# An antibody Fv against a Trm112 family protein

Target, a Trm112 family protein from a Nitrosopumilales archaeon: MRRSMLDILACPIDKYYPLELIEIDTAEDKIIKENVIKEGILFCSQCSRFYPIIEEIPVMLPDELRDKEKDIQFLQKWQEKIPSKIIKNGNPWHL

Starting Fv, numbered sequentially along each chain: VH: EVHLQQSGPELVKPGASVKMSCKTSGYTSTTYRIHWMKQSHGKSLEWIGGILSNIGDTTYNQKFKVRATLTVGRSSSTAYMDLRSLTSEDSAVYYCVRILDIKGGLKVVWGAGTTVTVSS VL: DIVLTQSPGSLTVSLGQRATISCRASESLKISSTNYLHWYQQKPGQSPKLLIYRASKLAFGIPARFNGSGSGTDFALTINPVEADDVATYFCQQNLLLKWTFGGGTKLEIK

The predicted pose of the binder on its target:
């Protein structure tokens, strides 16, 4: 995900803007001269939902389309970089 | 390579406070968690708490929460622990610890420790 | 808090023998397929050194004679064969949900 996309993204559930970006793994795209979020989280402070960014792609889906096991594995993999509010109390599920 | 440099030894009297530091050096991201451990001589380790480097998000062992305060200086890449109301039972080595999840597996980096001696 | 109980508290073996240390957790350390149980070696005057992570995975640079096993609440560290350099204290450690606890330690000696 390009960092500039944060300016246009809102929570898909409650439309809250802006979302909080948690950067986990970033790299510079040398063609566009911009930092790209390879792994991260978009977090809605209004409903406490987190949306993984995986391989540069934000997973911004409603709860019924989310994959709980993949989301749990994502939280486990990156728990040392993810705020405790998400690890312990994130929606739709947490560790 | 990531290294954790801890502040030097402390000799203090009962009732005093101590503030120790843990500076991260080498290649590092802006977001990481520092954990603090206590080890009394000849005993196992006790986890005191952890702090997330970017926002100062803290998690404490309830045993230490009343007397311990964890902070970070983001611009200096330094984590701090303030331990208050010291007794002889607080004489120990205090470690800062960081977990790195790397492609070759998991790596745990320990500081060399800060020795605190509480003497009457 | 999750309590880790190690046994034995001390262990004396001959060079070339097998040493086995157990660690029992008061609650399951497993989330999905991952066990949040790790093993450390500590020599006097040194920081702990990671041997095994996530129950059974060998840490970087650790010899294959160290082996971790178990799941859920029951775990073991096996050293086979024991070498002179293995004289140390061994700890199990868990970090479920960002909270750490350690076992009481097992002191390994060579007779």
């Amino acid at each position: 995900m390009r960092r500039s996309m944060l300016d246009i993204l809102a929570c898909p559930i409650d439309k809250y803007y802006p979302l909080e970006l948690i950067e986990i793994d970033t790299a510079e795209d040398k063609i566009i001269k911009e930092n790209v979020i390879k792994e991260g989280i978009l977090f809605c402070s209004q409903c406490s939902r987190f949306y993984p960014i995986i391989e540069e792609i934000p997973v911004m889906l409603p709860d019924e389309l989310r994959d709980k096991e993949k989301d749990i594995q994502f939280l486990q993999k990156w728990q040392e970089k993810i705020p405790s509010k998400i690890i312990k109390n994130g929606n739709p599920w947490h560790l | 390579e990531v290294h954790l440099q801890q502040s030097g030894p402390e000799l203090v009297k009962p009732g005093a406070s101590v503030k120790m530091s843990c500076k991260t050096s080498g290649y590092t991201s802006t977001t990481y968690r520092i954990h603090w451990m206590k080890q009394s001589h000849g005993k196992s380790l006790e986890w005191i708490g952890g702090i997330l480097s970017n926002i100062g998000d803290t998690t404490y062992n309830q045993k230490f929460k009343v007397r311990a305060t964890l902070t970070v200086g983001r611009s200096s890449s330094t984590a701090y622990m303030d331990l208050r109301s010291l007794t002889s039972e607080d004489s120990a080595v205090y470690y800062c610890v960081r977990i790195l999840d790397i492609k070759g597996g998991l790596k745990v980096v320990w500081g060399a420790g800060t020795t605190v001696t509480v003497s009457s | 808090d999750i309590v880790l109980t190690q046994s034995p508290g001390s262990l004396t073996v001959s060079l070339g023998q097998r040493a086995t240390i157990s660690c029992r957790a008061s609650e399951s350390l497993k989330i999905s397929s991952t066990n949040y149980l790790h093993w450390y070696q500590q020599k006097p005057g040194q920081s702990p050194k990671l041997l095994i992570y996530r129950a059974s995975k060998l840490a970087f640079g650790i010899p294959a004679r160290f082996n971790g096993s178990g799941s859920g609440t029951d775990f073991a560290l096996t050293i086979n064969p024991v070498e002179a350099d293995d004289v140390a204290t061994y700890f199990c450690q868990q970090n479920l949900l960002l909270k750490w606890t350690f076992g009481g330690g097992t002191k390994l000696e060579i007779k």

All structures and outcomes here are computed predictions, and none comes from an experiment.

## The heavy chain along target residues 80 to 84

Round 1 introduces H:R33Y, with which the binder is predicted to hold the target less avidly (H: and L: mark the binder's heavy and light chains, and unprefixed residues are the target's). In CDR-H1, H:R33 lies against E80 and hydrogen-bonds to the backbones of E80 and I82. Tyrosine keeps these contacts and adds a bond to the S84 backbone, although H:I55 leaves P83. Losing a positive charge beside acidic E80 may be the cost. The starting design remains the template, the best design so far.

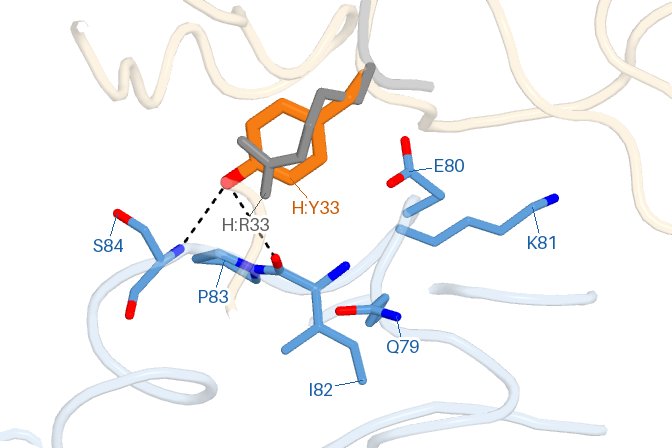
H:R33Y beside target residues Q79 to S84, with the old side chain gray, the new one orange and the target's residues blue. Here and below, any dashes link polar atoms that lie close in one sampled model; only those that persist from model to model count as bonds in the text.

Round 2 pairs H:L52S with H:D57S, a variant expected to fall far behind the template. In CDR-H2, H:L52 rests on K81 and P83, while H:D57 touches P83 and hydrogen-bonds to S84. Two serines remove both nonpolar bulk and a charge, but no reliable bound structure emerges and the loss cannot be assigned to either.

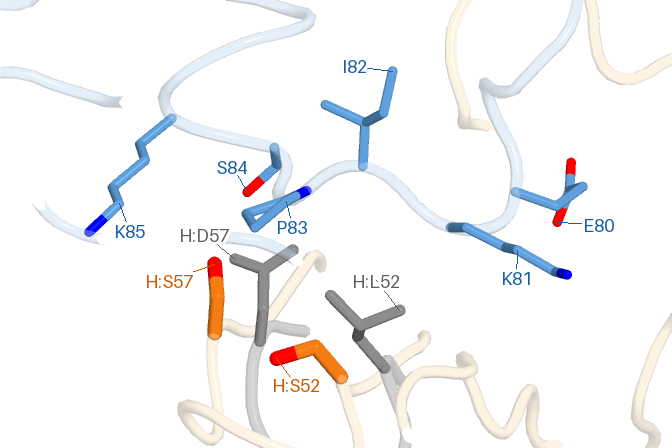
H:L52S and H:D57S near K81, P83 and S84.

In round 3, H:I99T is predicted to be neutral for binding. The CDR-H3 isoleucine packs against E80, which the smaller threonine only grazes, so this contact seems to contribute little. The template is unchanged.

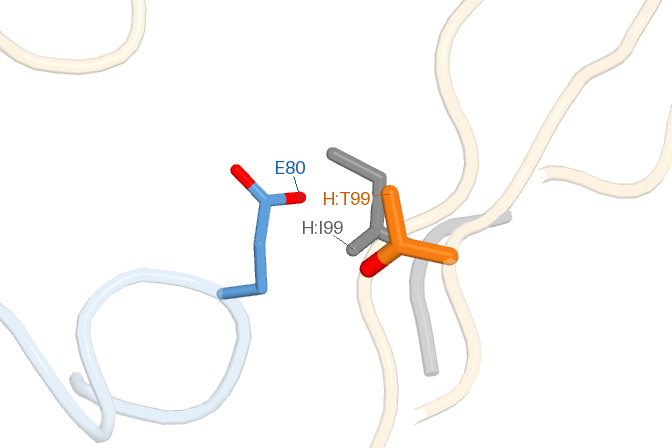
H:I99T next to E80.

## CDR-L3 and the surroundings of E80

Round 4 combines L:K30L and L:K99E, and modelled binding moves upward. Position L:30 in CDR-L1 makes no lasting contact as either residue. In CDR-L3, L:K99 places a positive charge near K88, whereas glutamate forms a salt bridge with it, and L:L97 now reaches K88 too. Turning repulsion into attraction is the likely explanation, though the mutations are not tested separately. Both enter the template.

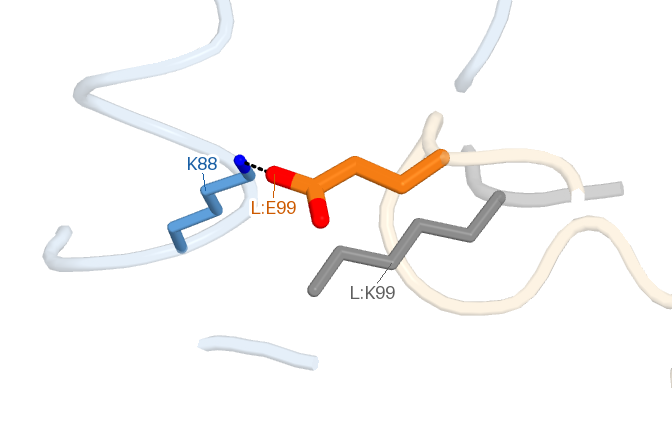
L:K99E opposite K88.

With L:N95Y in round 5, the binder is expected to bind much as before. The CDR-L3 asparagine only brushes Q79, while tyrosine lies against Q79 and E80 and hydrogen-bonds to E80. Elsewhere, L:I31 loses its contacts with Q76 and target L95, and H:T31 its bond to E23, which may offset the gain. The mutation is not kept.

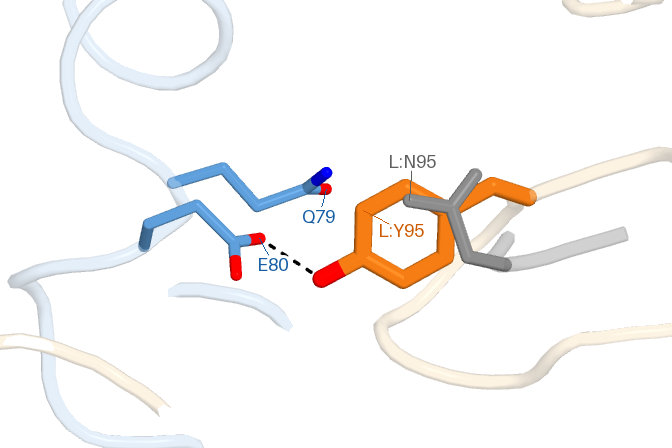
L:N95Y beside Q79 and E80.

Round 6 makes H:N54S and H:I99M, which together should come out level with the template, according to the prediction. H:N54 in CDR-H2 hardly reaches E23, and serine has no consistent partner. Methionine at H:99 packs against E80 as isoleucine does, again suggesting a tolerant position. Neither mutation is retained.

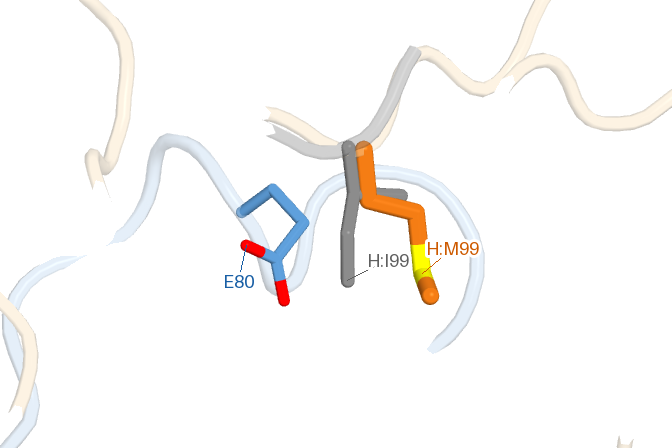
H:I99M next to E80.

In round 7, L:L97S is predicted to help binding. The CDR-L3 leucine lies against K88 and target L95, whereas serine makes only glancing contact with Q79, I87 and L95. Meanwhile, H:R33 gains hydrogen bonds to the backbones of Q79 and E80, and H:H35 packs against E80, although L:I31 and H:T31 lose contacts. A smaller side chain may let the heavy chain settle more closely around E80. L:S97 joins the template.

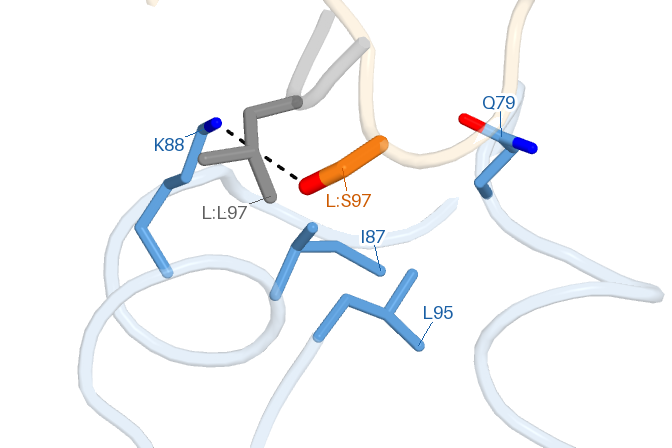
L:L97S among Q79, I87, K88 and target L95.

## Both chains around Q79 to K88

Round 8 brings H:L52W and L:L98H, and modelled binding moves sharply downward. H:L52 covers K81 and P83, while L:L98 in CDR-L3 sits against S84, I87 and K88 and bonds to Q79 through its backbone. Tryptophan may be too bulky for the first site, or histidine too polar for the second. The variant has no dependable bound arrangement from which to judge, and it is set aside.

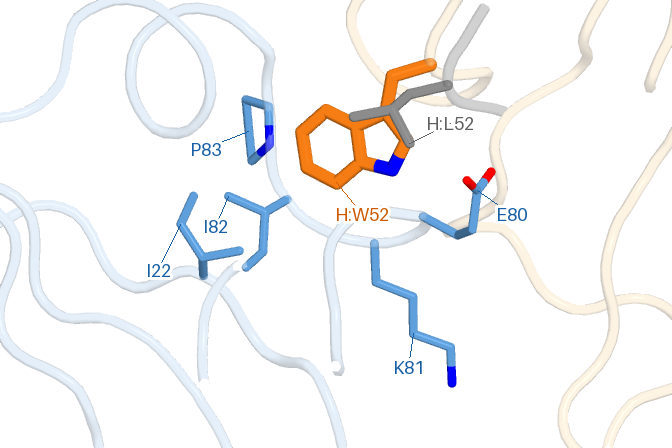
H:L52W near K81, I82 and P83.

With H:R33Q and L:S97R in round 9, the binder is predicted to bind far less avidly. Glutamine shortens and neutralizes the side chain that lies across E80, in a residue that also bonds to the backbone from Q79 to I82. Arginine at L:97 adds bulk and positive charge near K88. Either could be responsible, and the predicted complex is too uncertain to show which. The template stands.

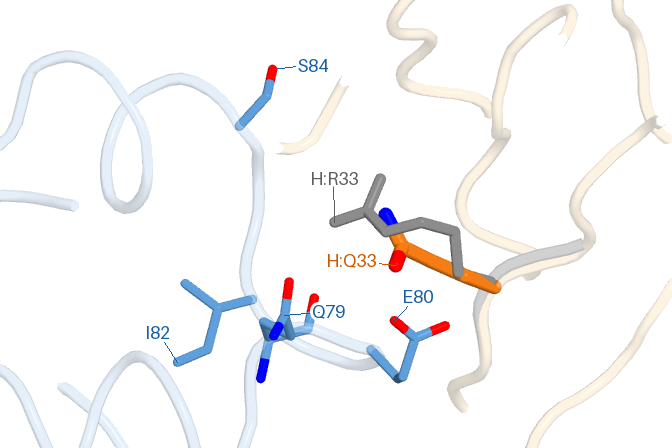
H:R33Q, with the variant laid onto the earlier design's pose, near Q79, E80, I82 and S84.

Round 10 tests H:D57S alone, and it is expected to finish far behind the template. Serine still touches P83 and hydrogen-bonds to both the side chain and backbone of S84, but no longer packs against that residue. H:S29 and H:T31 also lose their bonds to K81, and L:I31 leaves I72. A charged carboxylate probably holds S84 more firmly than a hydroxyl does, and its removal could by itself account for round 2. The aspartate stays.

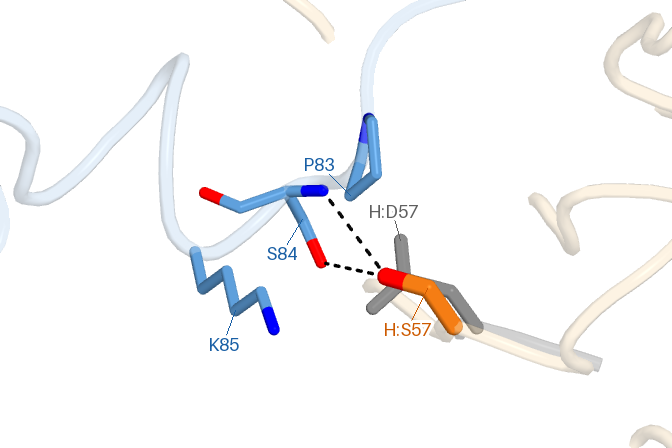
H:D57S beside P83, S84 and K85.

In round 11, L:L98T is predicted to hurt binding severely. Leucine spans S84, I87 and K88, whereas threonine reaches only I87 and loses the backbone bond to Q79. L:S32 also gives up a hydrogen bond to E69. This helical patch appears to need a longer nonpolar side chain, and the leucine is retained.

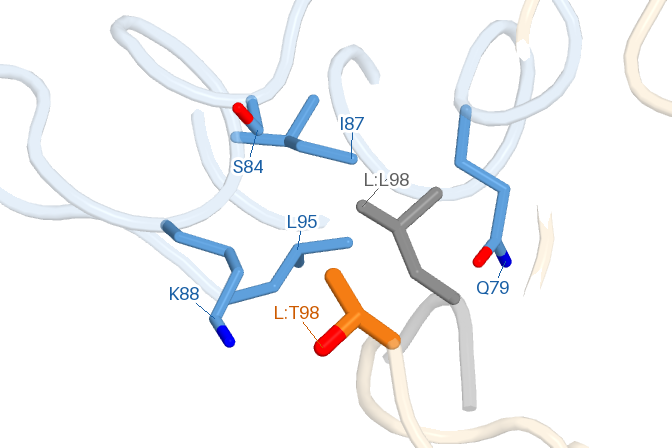
L:L98T facing Q79, S84, I87 and K88.

## CDR-L1 and CDR-L3 along the target's helices

Round 12 combines L:I31Y and L:E99Q, and computed binding drops steeply. In CDR-L1, L:I31 touches I72, while tyrosine spreads over E69, I72 and Q76 of that helix. Glutamine at L:99 gives up the salt bridge and scarcely meets K88, and L:L98 loses its bond to Q79. The missing charge is a plausible cause, consistent with round 4, but the tyrosine may contribute. Neither is kept.

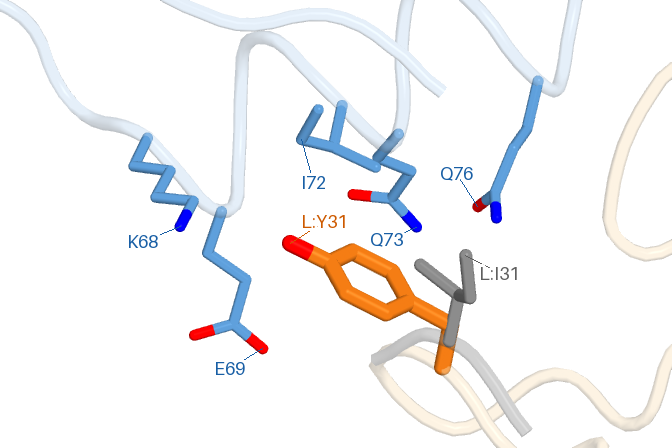
L:I31Y along E69, I72, Q73 and Q76.

With L:I31L and L:S97A in round 13, the binder is expected to bind less avidly. Leucine keeps the I72 contact and adds Q76. Alanine, like serine, only skims Q79 and target L95, and it no longer reaches I87. These small differences do not explain the decline, though the serine hydroxyl or the branching of isoleucine may matter. The template is unchanged.

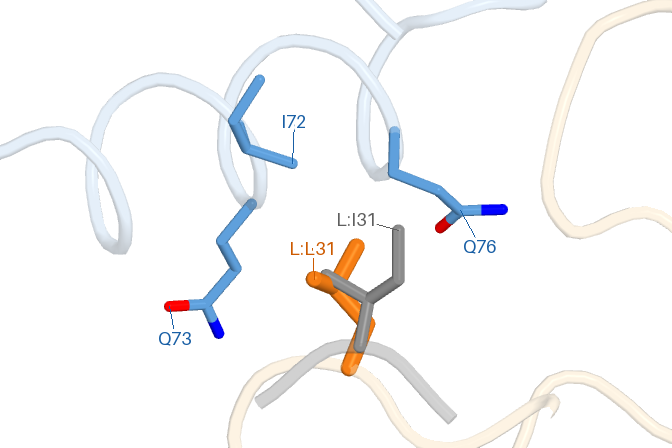
L:I31L beside I72, Q73 and Q76.

Round 14 pairs H:S53P with L:S97L, a variant predicted to trail the template. Neither serine nor proline at H:53 in CDR-H2 holds a contact. The restored leucine packs against target L95, H:R33 loses its bond to the Q79 backbone, and the CDR-H1 contacts with K81 rearrange. This partly reverses round 7 and fits a preference for serine at L:97, although proline could also distort its loop. Both are discarded.

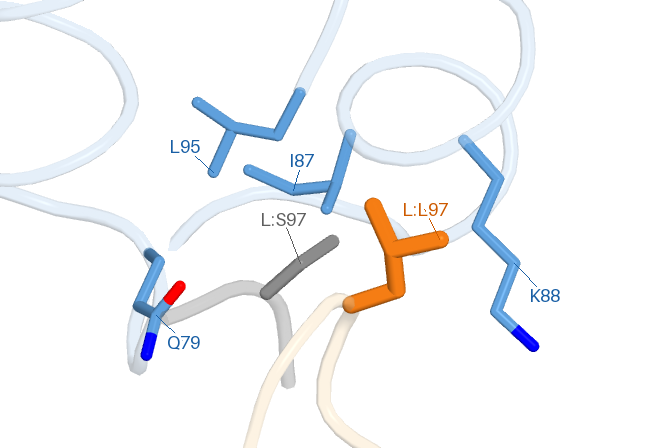
L:S97L among Q79, I87, K88 and target L95.

In round 15, L:Y36N together with L:N95Y is predicted to help binding. Asparagine at L:36 in CDR-L1 largely withdraws from Q76, against which the tyrosine packs. At L:95, a backbone bond to Q79 gives way to packing against Q79 and E80 and a hydrogen bond to E80. L:S97 now bonds to Q79 and target L95, while CDR-L1 loses packing on E69 and I72, and H:H35 on E80.

Since L:N95Y is neutral in round 5, the smaller L:36 may make room for it. The template has also acquired L:S97 since then, however, and L:Y36N is not tested alone. Both mutations are carried forward.

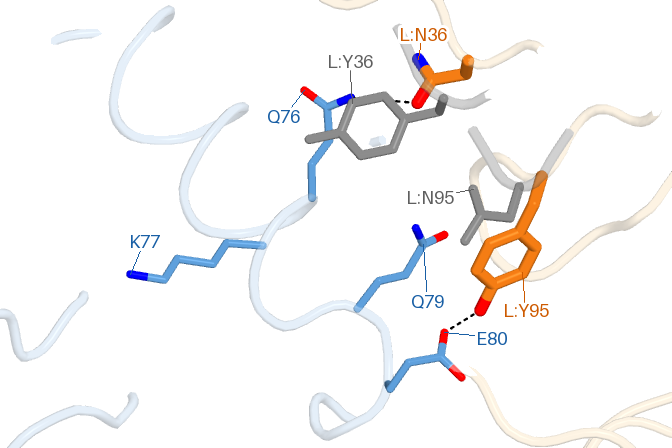
L:Y36N and L:N95Y near Q76, K77, Q79 and E80.

## The heavy chain at K81 and S84

Round 16 introduces H:T31V, and modelled binding moves neither up nor down. The similarly shaped valine in CDR-H1 keeps threonine's packing against K81 but not its backbone hydrogen bond. New contacts elsewhere, with K88, Q76 and Q73, may compensate. The template keeps threonine.

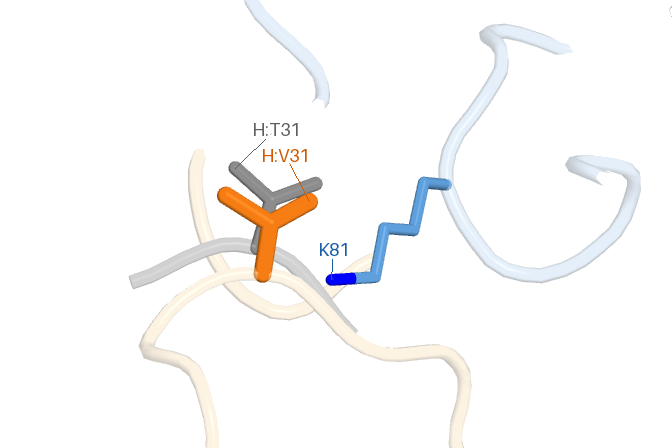
H:T31V next to K81.

With H:D57S in round 17, now on the updated template, the binder is predicted to bind far less avidly. Serine preserves both hydrogen bonds to S84 and loses only the packing against it. So small a change in contacts hardly explains so large a loss, which again points to the carboxylate itself. H:D57 is retained.

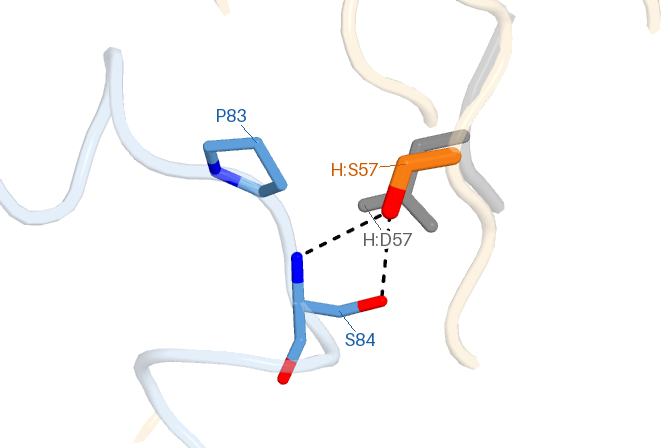
H:D57S beside P83 and S84.

## The interface as a whole

The best design is the round 15 template, which carries L:K30L, L:Y36N, L:N95Y, L:L97S and L:K99E with an unchanged heavy chain. It is predicted to bind far better than the starting Fv, and its interface is modelled with confidence.

Final Fv: VH: EVHLQQSGPELVKPGASVKMSCKTSGYTSTTYRIHWMKQSHGKSLEWIGGILSNIGDTTYNQKFKVRATLTVGRSSSTAYMDLRSLTSEDSAVYYCVRILDIKGGLKVVWGAGTTVTVSS VL: DIVLTQSPGSLTVSLGQRATISCRASESLLISSTNNLHWYQQKPGQSPKLLIYRASKLAFGIPARFNGSGSGTDFALTINPVEADDVATYFCQQYLSLEWTFGGGTKLEIK

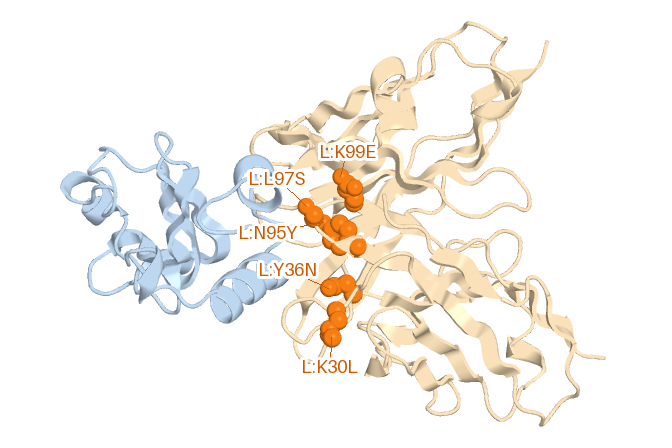
The whole final complex, with the target pale blue, the binder pale orange and the side chains that differ from the start as orange spheres.

The predictions favor a binder that grips the target from Q79 to K88. On the heavy chain, the clearest needs are aspartate at H:57 against S84 and arginine at H:33 across E80, with H:H35 also bonding to E80. H:L52 and H:I55 cover P83 with medium-sized nonpolar side chains, though neither is tested alone. H:31 and H:99 tolerate the modest substitutions tried.

On the light chain, the predictions favor leucine at L:98 over S84, I87 and K88, an acidic L:99 opposite K88, and a small polar serine at L:97. Tyrosine at L:95, against Q79 and E80, is favored in a design that also has asparagine at L:36.

They argue against shortening H:D57 or L:L98, removing the charge at H:33, and placing bulk at L:97 or a positive charge opposite K88. Extra contacts alone are a poor guide, as several variants gain them with no predicted benefit.